Side-chain replacements in a minibinder against an archaeal acetyltransferase

The target is an acetyltransferase from Archaea, possibly a single domain of the protein. Its site combines an exposed strand and nearby loops with a helical patch rich in aromatic side chains. All structures and outcomes here are computed rather than measured, so the predicted effects on binding may be mistaken.

Target sequence: MRSDSRFKNKGHRTKGKIDIGCDVWVGADSTILGGVNVGHGAIIGADSVVTKDVEPYSIVAGNPAKHIKYRFSEKIRNQLLELKWWEWDEEKIERNKKFFSTDLREVDDVYSLIR

Starting binder sequence: QDQELIFRVGGLFLLRVKVDENGEYALSQSPVPTSDESPESVEELKREIREEYEEAKERIRRYSLLDESQKRSVLRLLRSLVRFILIFLILQQ

In silico complex, binder last:
């Protein structure tokens, strides 16, 4: 379909807003259409076209993008959404480097890492 | 007609805002092509990113093909990308 750039409009999304959360990764050559909300922590695979809302911490890919899996357990996802680390000031980020460097797939409780 | 805004974010990503003649819009993000230029220091890179961010905000605010809700959404994405890069730099110190 498309190799890298030009994009035929396939949806009915006009004049919609895009709401992209924090900690979102968008893979190369991917597009998020208007009117789509992308939840915090979502990952969008390369060469994807996101035509529908993406849940927090979901990994999606394809054209149209479809849910593949969640990044973390439901407990951890909910804790991250409560924690809202993306609102921390620089000082709090610096004292919590361990939180940012820890593999949260192997943690049972995010709050045990927070200083 | 299709129009496009392109922002360079921290030397790492290009953020594109595409708007067609019917007012439909999309955001896309891709890595920056390979470059042999690099900043002299982490502090210089942070300063460049903050300058890029302020300029990008003003360009978005003036962009007549987006309505105010769309501008807020693009600004939110831009802020998230900039904040992500700044956190990455903090963690590398």
């Amino acid at each position: 379909m498309r190799s890298d750039s030009r994009f035929k409009n396939k949806g009915h999304r006009t004049k919609g807003k895009i709401d992209i959360g924090c900690d979102v990764w968008v893979g190369a050559d991917s597009t998020i259409l208007g009117g789509v909300n992308v939840g915090h922590g979502a990952i969008i695979g390369a060469d994807s076209v996101v035509t529908k809302d993406v849940e927090p911490y979901s990994i999606v890919a394809g054209n149209p993008a479809k849910h593949i899996k969640y990044r973390f357990s439901e407990k951890i996802r909910n804790q991250l959404l409560e924690l809202k680390w993306w609102e921390w000031d620089e000082e709090k980020i610096e004292r919590n480097k361990k939180f940012f460097s820890t593999d949260l797939r192997e943690v049972d409780d995010v709050y045990s890492l927070i200083r | 007609q299709d129009q496009e805004l392109i922002f360079r974010v921290g030397g790492l990503f290009l953020l594109r805002v595409k708007v067609d003649e019917n007012g439909e819009y999309a955001l896309s993000q891709s890595p920056v092509p390979t470059s042999d230029e690099s900043p002299e220091s982490v502090e210089e890179l942070k300063r460049e990113i903050r300058e890029e961010y302020e300029e990008a905000k003003e360009r978005i605010r003036r962009y007549s093909l987006l309505d105010e809700s769309q501008k807020r959404s693009v600004l939110r994405l831009l802020r998230s990308l900039v904040r992500f890069i700044l956190i990455f730099l903090i963690l590398q110190q």

The 93-residue binder pairs its third strand with the target's backbone at Ile32 and Gly34. Its second helix runs from the target's Ile18 to the patch around Trp85 and Phe100. Replacements are all in the binder, and each candidate is compared with the parent sequence, the best design so far.

For the Asn22Ser+Leu27Phe variant, we would expect binding on par with the parent's. Loop position 22 goes from grazing the target's Lys15 to no lasting contact. On the third strand, Phe27 keeps leucine's backbone pairing and extends its packing from the target's Ile18 to Ile20 and Ile32, without evident benefit. The parent is kept.

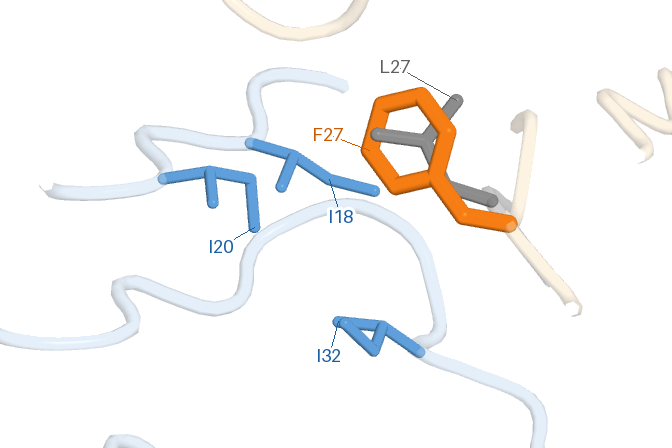
Leu27Phe beside the target's Ile18, Ile20 and Ile32, with the old side chain gray, the new one orange and target residues blue. Dashes in these pictures mark polar contacts in a single prediction; some don't hold up in repeat predictions, and the text doesn't count them.

If Phe13Tyr is introduced, binding is predicted to stay about the same. Either ring, on the binder's second strand, lies against the target's Trp25, and the added hydroxyl appears to find no partner. The parent stands.

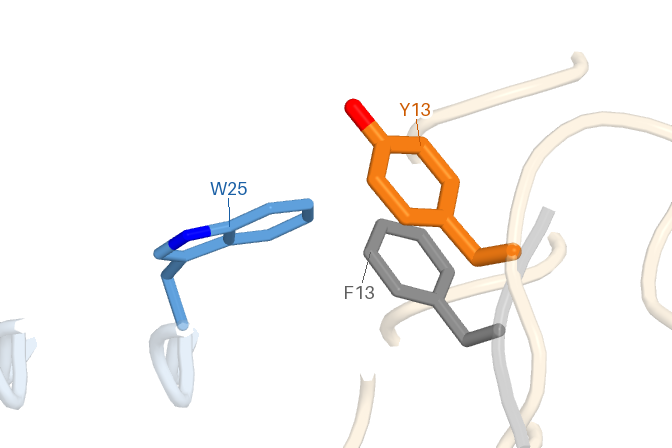
Phe13Tyr with the target's Trp25.

Were the binder to take on Ser73Glu, the predicted result would be a loss of binding. Ser73, in the second helix, hydrogen-bonds to the backbone of the target's Ile18, whereas the glutamate variant cannot be placed reliably. A longer, acidic side chain may fit poorly so near the target's backbone and Asp19. Serine stays.

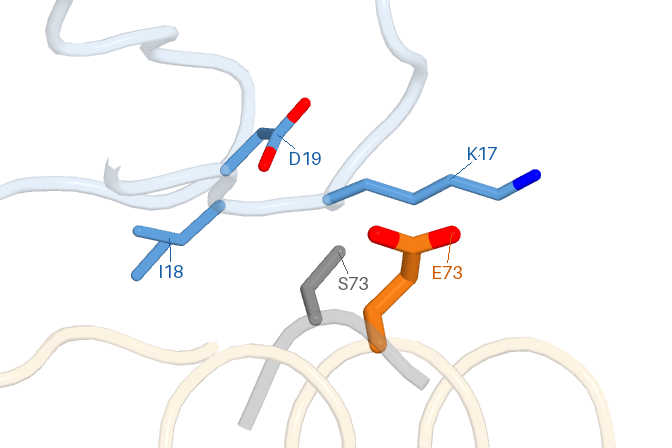
Ser73Glu with the target's Lys17, Ile18 and Asp19.

Following Glu24Tyr, modelled binding is essentially unaltered. This third-strand position trades packing on the target's Thr14 for Lys15. Further along, binder Leu27 gains a contact while Ala26 and Ser28 lose theirs, so the effects may cancel. The parent remains.

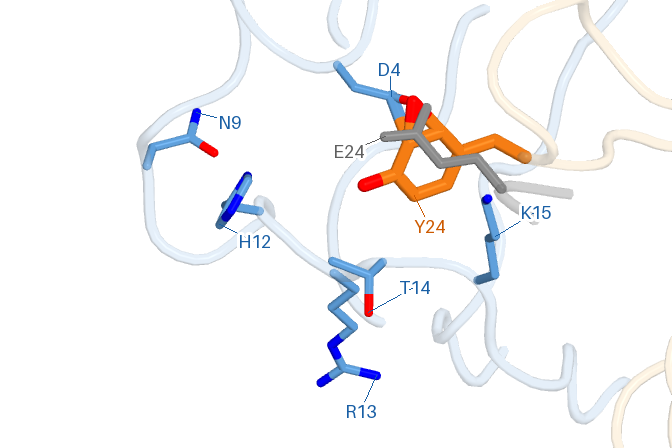
Glu24Tyr with the target's His12, Arg13, Thr14 and Lys15.

When Lys18Arg+Tyr25Met+Ser73Thr is applied, predicted binding persists about unchanged, although the pose shifts. Binder position 18 makes no stable contact either way. Met25 gives up tyrosine's packing and hydrogen bonds along the target's Gly16 to Ile18, and its backbone pairs with the target's Ile32 instead of Gly34. Binder Thr73 exchanges serine's hydrogen bond for packing on the target's Ile20. None is adopted.

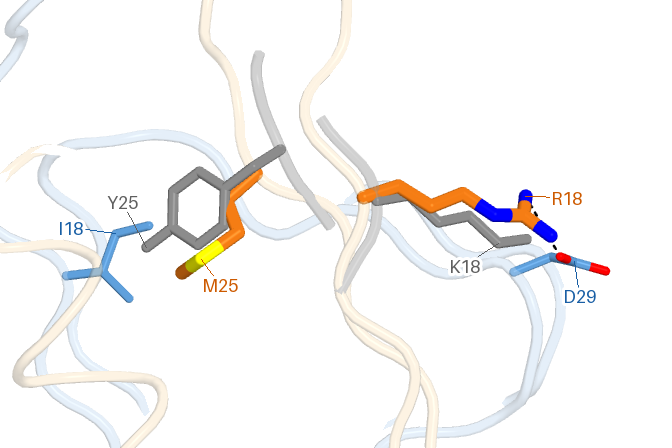
Tyr25Met and Lys18Arg with the target's Ile18 and Asp29, the old binder overlaid on the new pose.

Predicted binding after Glu24Thr+Tyr63Met is, tentatively, unchanged. Binder Thr24 loses glutamate's contact with the target's Thr14, and loop position 63 has no settled contact before or after. Some strand packing also disappears, which suggests that it contributes little. The parent is kept.

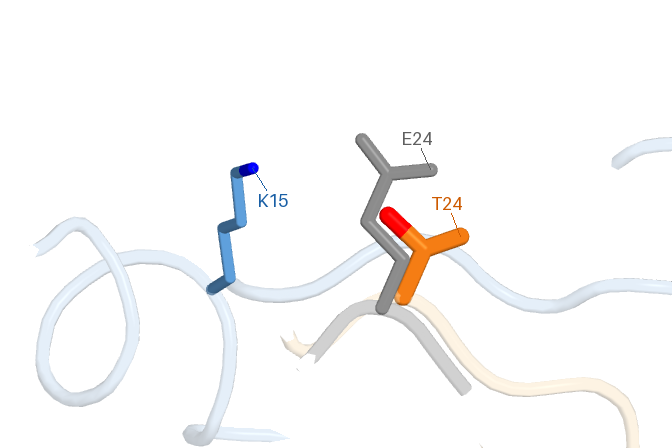
Glu24Thr with the target's Lys15, the old binder overlaid on the new pose.

For the Arg83Lys variant, expected binding matches the parent's. Arginine, in the second helix, hydrogen-bonds to the target's backbone at Trp86 and Trp88, while lysine reaches only Trp88. The bond to Trp86 seems dispensable, or is offset by new packing elsewhere on the helix. The parent stands.

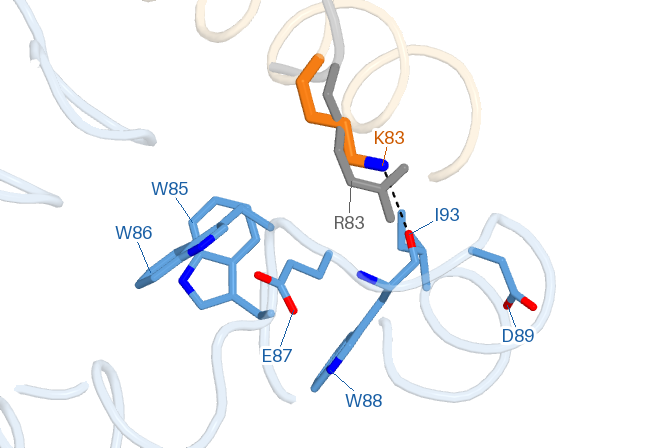
Arg83Lys with the target's Trp85, Trp86 and Trp88.

If Phe13Trp+Pro31Arg+Phe84Tyr is introduced, binding should stay about the same in the model. The new rings at binder positions 13 and 84 rest on the target's Trp25 as the old ones do, while Arg31 loses proline's contact with the target's Ala28. Larger aromatics seem to offer little here, and the parent remains.

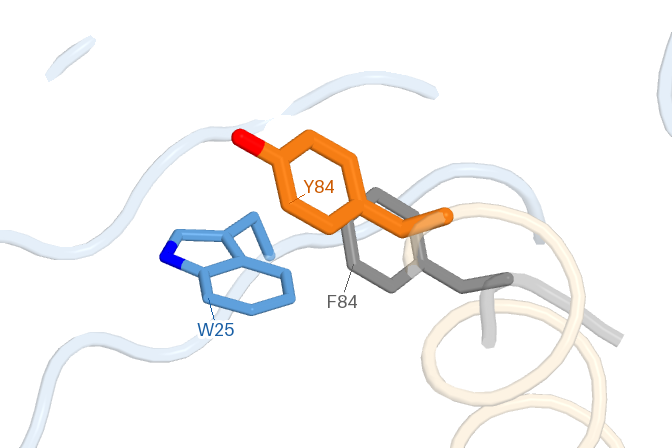
Phe84Tyr with the target's Trp25.

Were the binder to take on Glu24Asp+Phe84Arg, the result would be a large predicted improvement in binding. Asp24 leaves the target's Thr14 to pack on Leu33 and hydrogen-bond to the Gly34 backbone. In the second helix, Arg84 trades ring packing on the target's Trp25 for a salt bridge with Asp23, despite the like charge of the target's Arg71 nearby. The pose shifts, and binder residues 25 and 27 now pair with the target's Ile32 and Asp29, respectively. The new strand register and salt bridge may both help, but neither replacement can be credited alone. This candidate becomes the parent sequence.

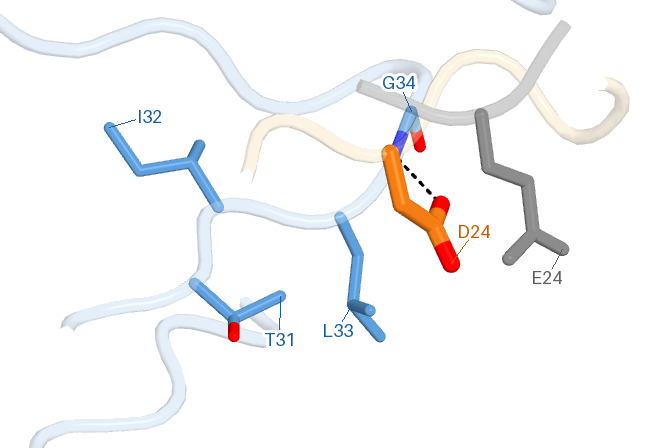
Glu24Asp with the target's Thr31 to Gly34, the old binder overlaid on the new pose.

Following Tyr25Met, predicted binding is enhanced. Methionine keeps tyrosine's packing on the target's Ile18 and backbone pairing with Ile32, but loses Ile20, and binder Lys46 loses its salt bridge with the target's Glu94. These contacts do not explain the gain. The same replacement was part of a neutral candidate earlier, so its value may depend on the surrounding sequence. Met25 is carried forward.

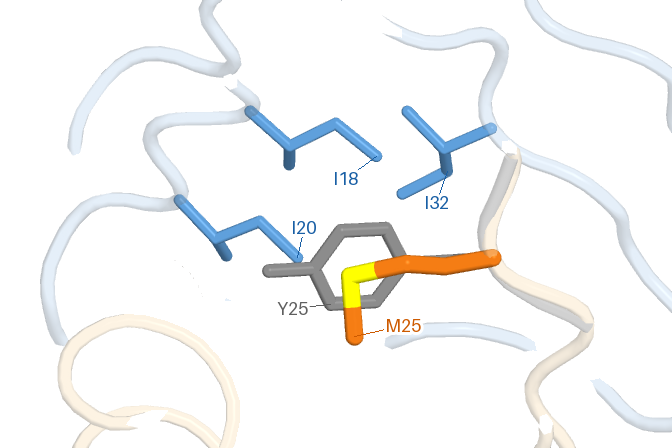
Tyr25Met with the target's Ile18, Ile20 and Ile32.

When Leu77Phe+Ile87Met is applied, binding is predicted to weaken sharply. Both lie in the second helix. Leu77 packs on the target's Ile20, Val24 and Val26, but phenylalanine reaches only Ile20. Met87 keeps isoleucine's contacts with the target's Trp85 and Phe100 but loses Ile93, and strand contacts also slip. Branched aliphatic side chains probably fit these surfaces better, though either change could be responsible. Both are discarded.

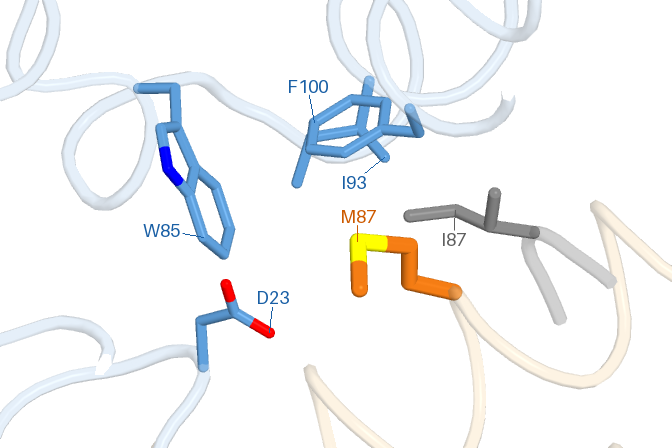
Ile87Met with the target's Asp23, Trp85, Ile93 and Phe100.

Predicted binding after Asp24Val+Ala26Lys+Gln29Thr is, tentatively, much reduced. On the third strand, Val24 only brushes the target's Leu33 and cannot make aspartate's hydrogen bond to Gly34. Binder Lys26 sits more firmly than alanine on the target's Thr31. Binder Thr29 keeps packing on the target's Trp25 and backbone pairing with Val26, but loses glutamine's side-chain bond there. The missing hydrogen bonds plausibly account for the decline. The parent is kept.

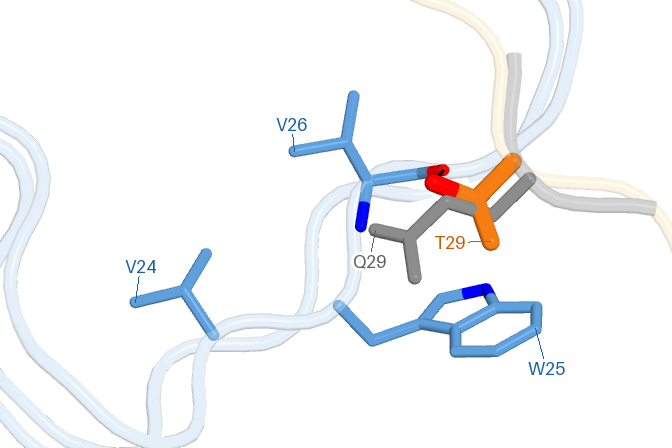
Gln29Thr with the target's Val24, Trp25 and Val26.

For the Gln29Thr+Ser73Asn variant, we would expect binding weaker than the parent's. The pose shifts, with binder Thr29 pairing with the target's Asp29 and Ser30 instead of Val26. Binder Asn73 keeps serine's hydrogen bonds to the target's Ile18 and Ile20 but packs on Asp19 instead of Ile20. The strand slides back toward its starting register and binder Asp24 loses its hold, which may explain the loss. The parent stands.

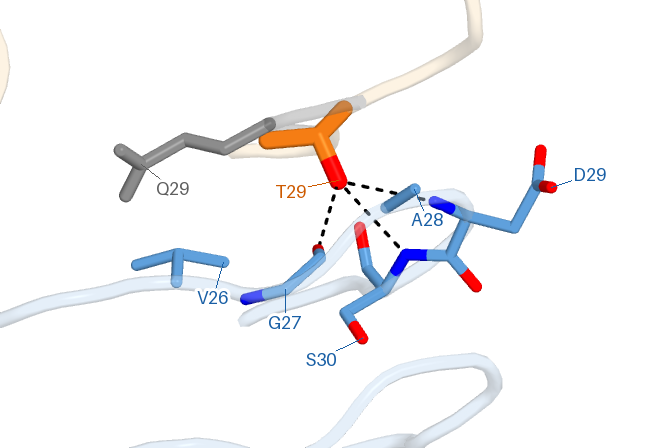
Gln29Thr with the target's Val26 to Ser30, the old binder overlaid on the new pose.

If Ser28Arg+Arg84Lys is introduced, binding is predicted to weaken. Binder Arg28 still packs on the target's Ala28 but lacks serine's hydrogen bond to the Asp29 backbone. Binder Lys84 rests on the target's Trp25, without arginine's salt bridge to Asp23 or packing on Trp85. Charge alone may be insufficient at 84, although the strand change could equally be at fault. Neither is adopted.

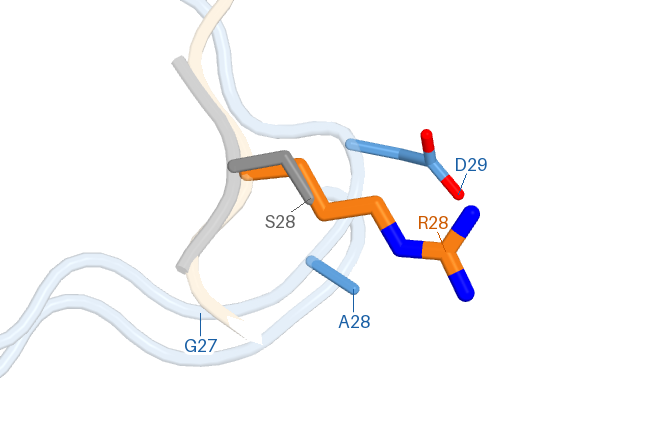
Ser28Arg with the target's Gly27, Ala28 and Asp29.

Were the binder to take on Met25Gln+Asp67Ser+Leu91Tyr, the predicted result would be a large loss of binding. Binder Gln25 keeps methionine's contacts, and loop position 67 stays peripheral. Late in the second helix, Tyr91 retains leucine's packing on the target's Lys97, Phe100 and Ser101 and adds hydrogen bonds to the backbone. Binder Ser28 and Leu77 lose contacts, but the size of the drop is not well explained. A polar amide against the target's Ile18 is one possible cost. The parent remains.

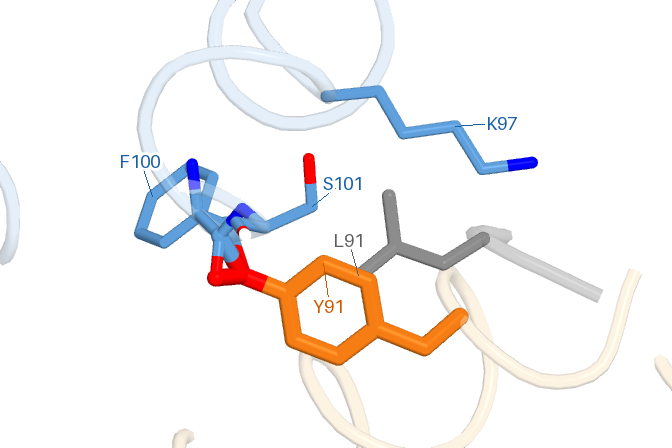
Leu91Tyr with the target's Lys97, Phe100 and Ser101.

Following Leu27Ile+Gln29Glu+Arg83Leu, modelled binding is enhanced. Binder Ile27 preserves leucine's packing on the target's Val26 and Ile32 and its backbone pairing, while binder Glu29 gives up glutamine's bonds to Val26 and makes only glancing contact. Leu83 replaces arginine's hydrogen bonds with packing on the target's Trp85 and Trp86. Binder Ser80 gains a bond to the target's Val24 backbone, and binder Lys46 regains the target's Glu94. Nonpolar contact with the tryptophans is a plausible benefit, though it is not isolated. All three are carried forward.

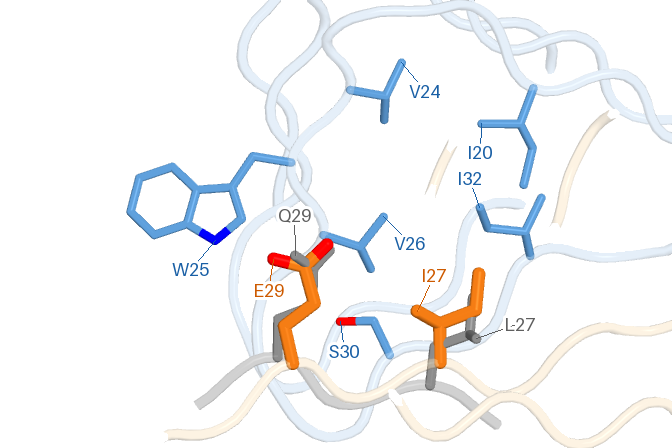
Leu27Ile and Gln29Glu with the target's Ile20, Val24, Trp25, Val26, Ser30 and Ile32.

The best design carries Glu24Asp+Tyr25Met+Leu27Ile+Gln29Glu+Arg83Leu+Phe84Arg. Its interface is modelled with confidence, and its predicted binding is far better than the starting binder's.

Final binder sequence: QDQELIFRVGGLFLLRVKVDENGDMAISESPVPTSDESPESVEELKREIREEYEEAKERIRRYSLLDESQKRSVLRLLRSLVLRILIFLILQQ

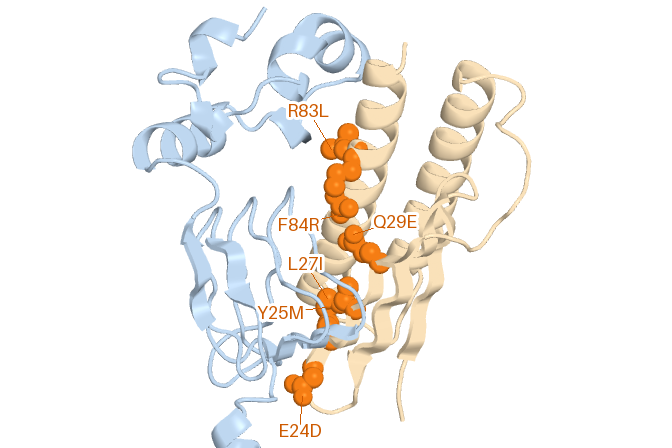
The final complex, with the target pale blue, the binder pale orange and side chains that differ from the start as orange spheres.

The predictions favor a binder strand paired with the target's Asp29, Ser30 and Ile32. Along it, they favor aspartate at binder position 24 to reach the target's Gly34 backbone, methionine at 25 against Ile18, and an aliphatic residue at 27 over Val26 and Ile32. In the second helix, the preferred design has a small serine at 73 and leucine at 77 by the target's Ile20, arginine at 84 near Asp23 and Trp25, and branched nonpolar residues at 83, 87 and 91 across the patch of Trp85, Trp86 and Phe100. Basic binder residues 72 and 76 meet the target's Asp19, and 46 and 50 meet Glu90, though these positions were not varied. The predictions disfavor glutamate at binder position 73. Less certainly, since the changes came in combinations, they argue against aromatics at 77 and 91, methionine at 87, valine at 24, glutamine at 25, threonine at 29, and arginine at 28 together with lysine at 84.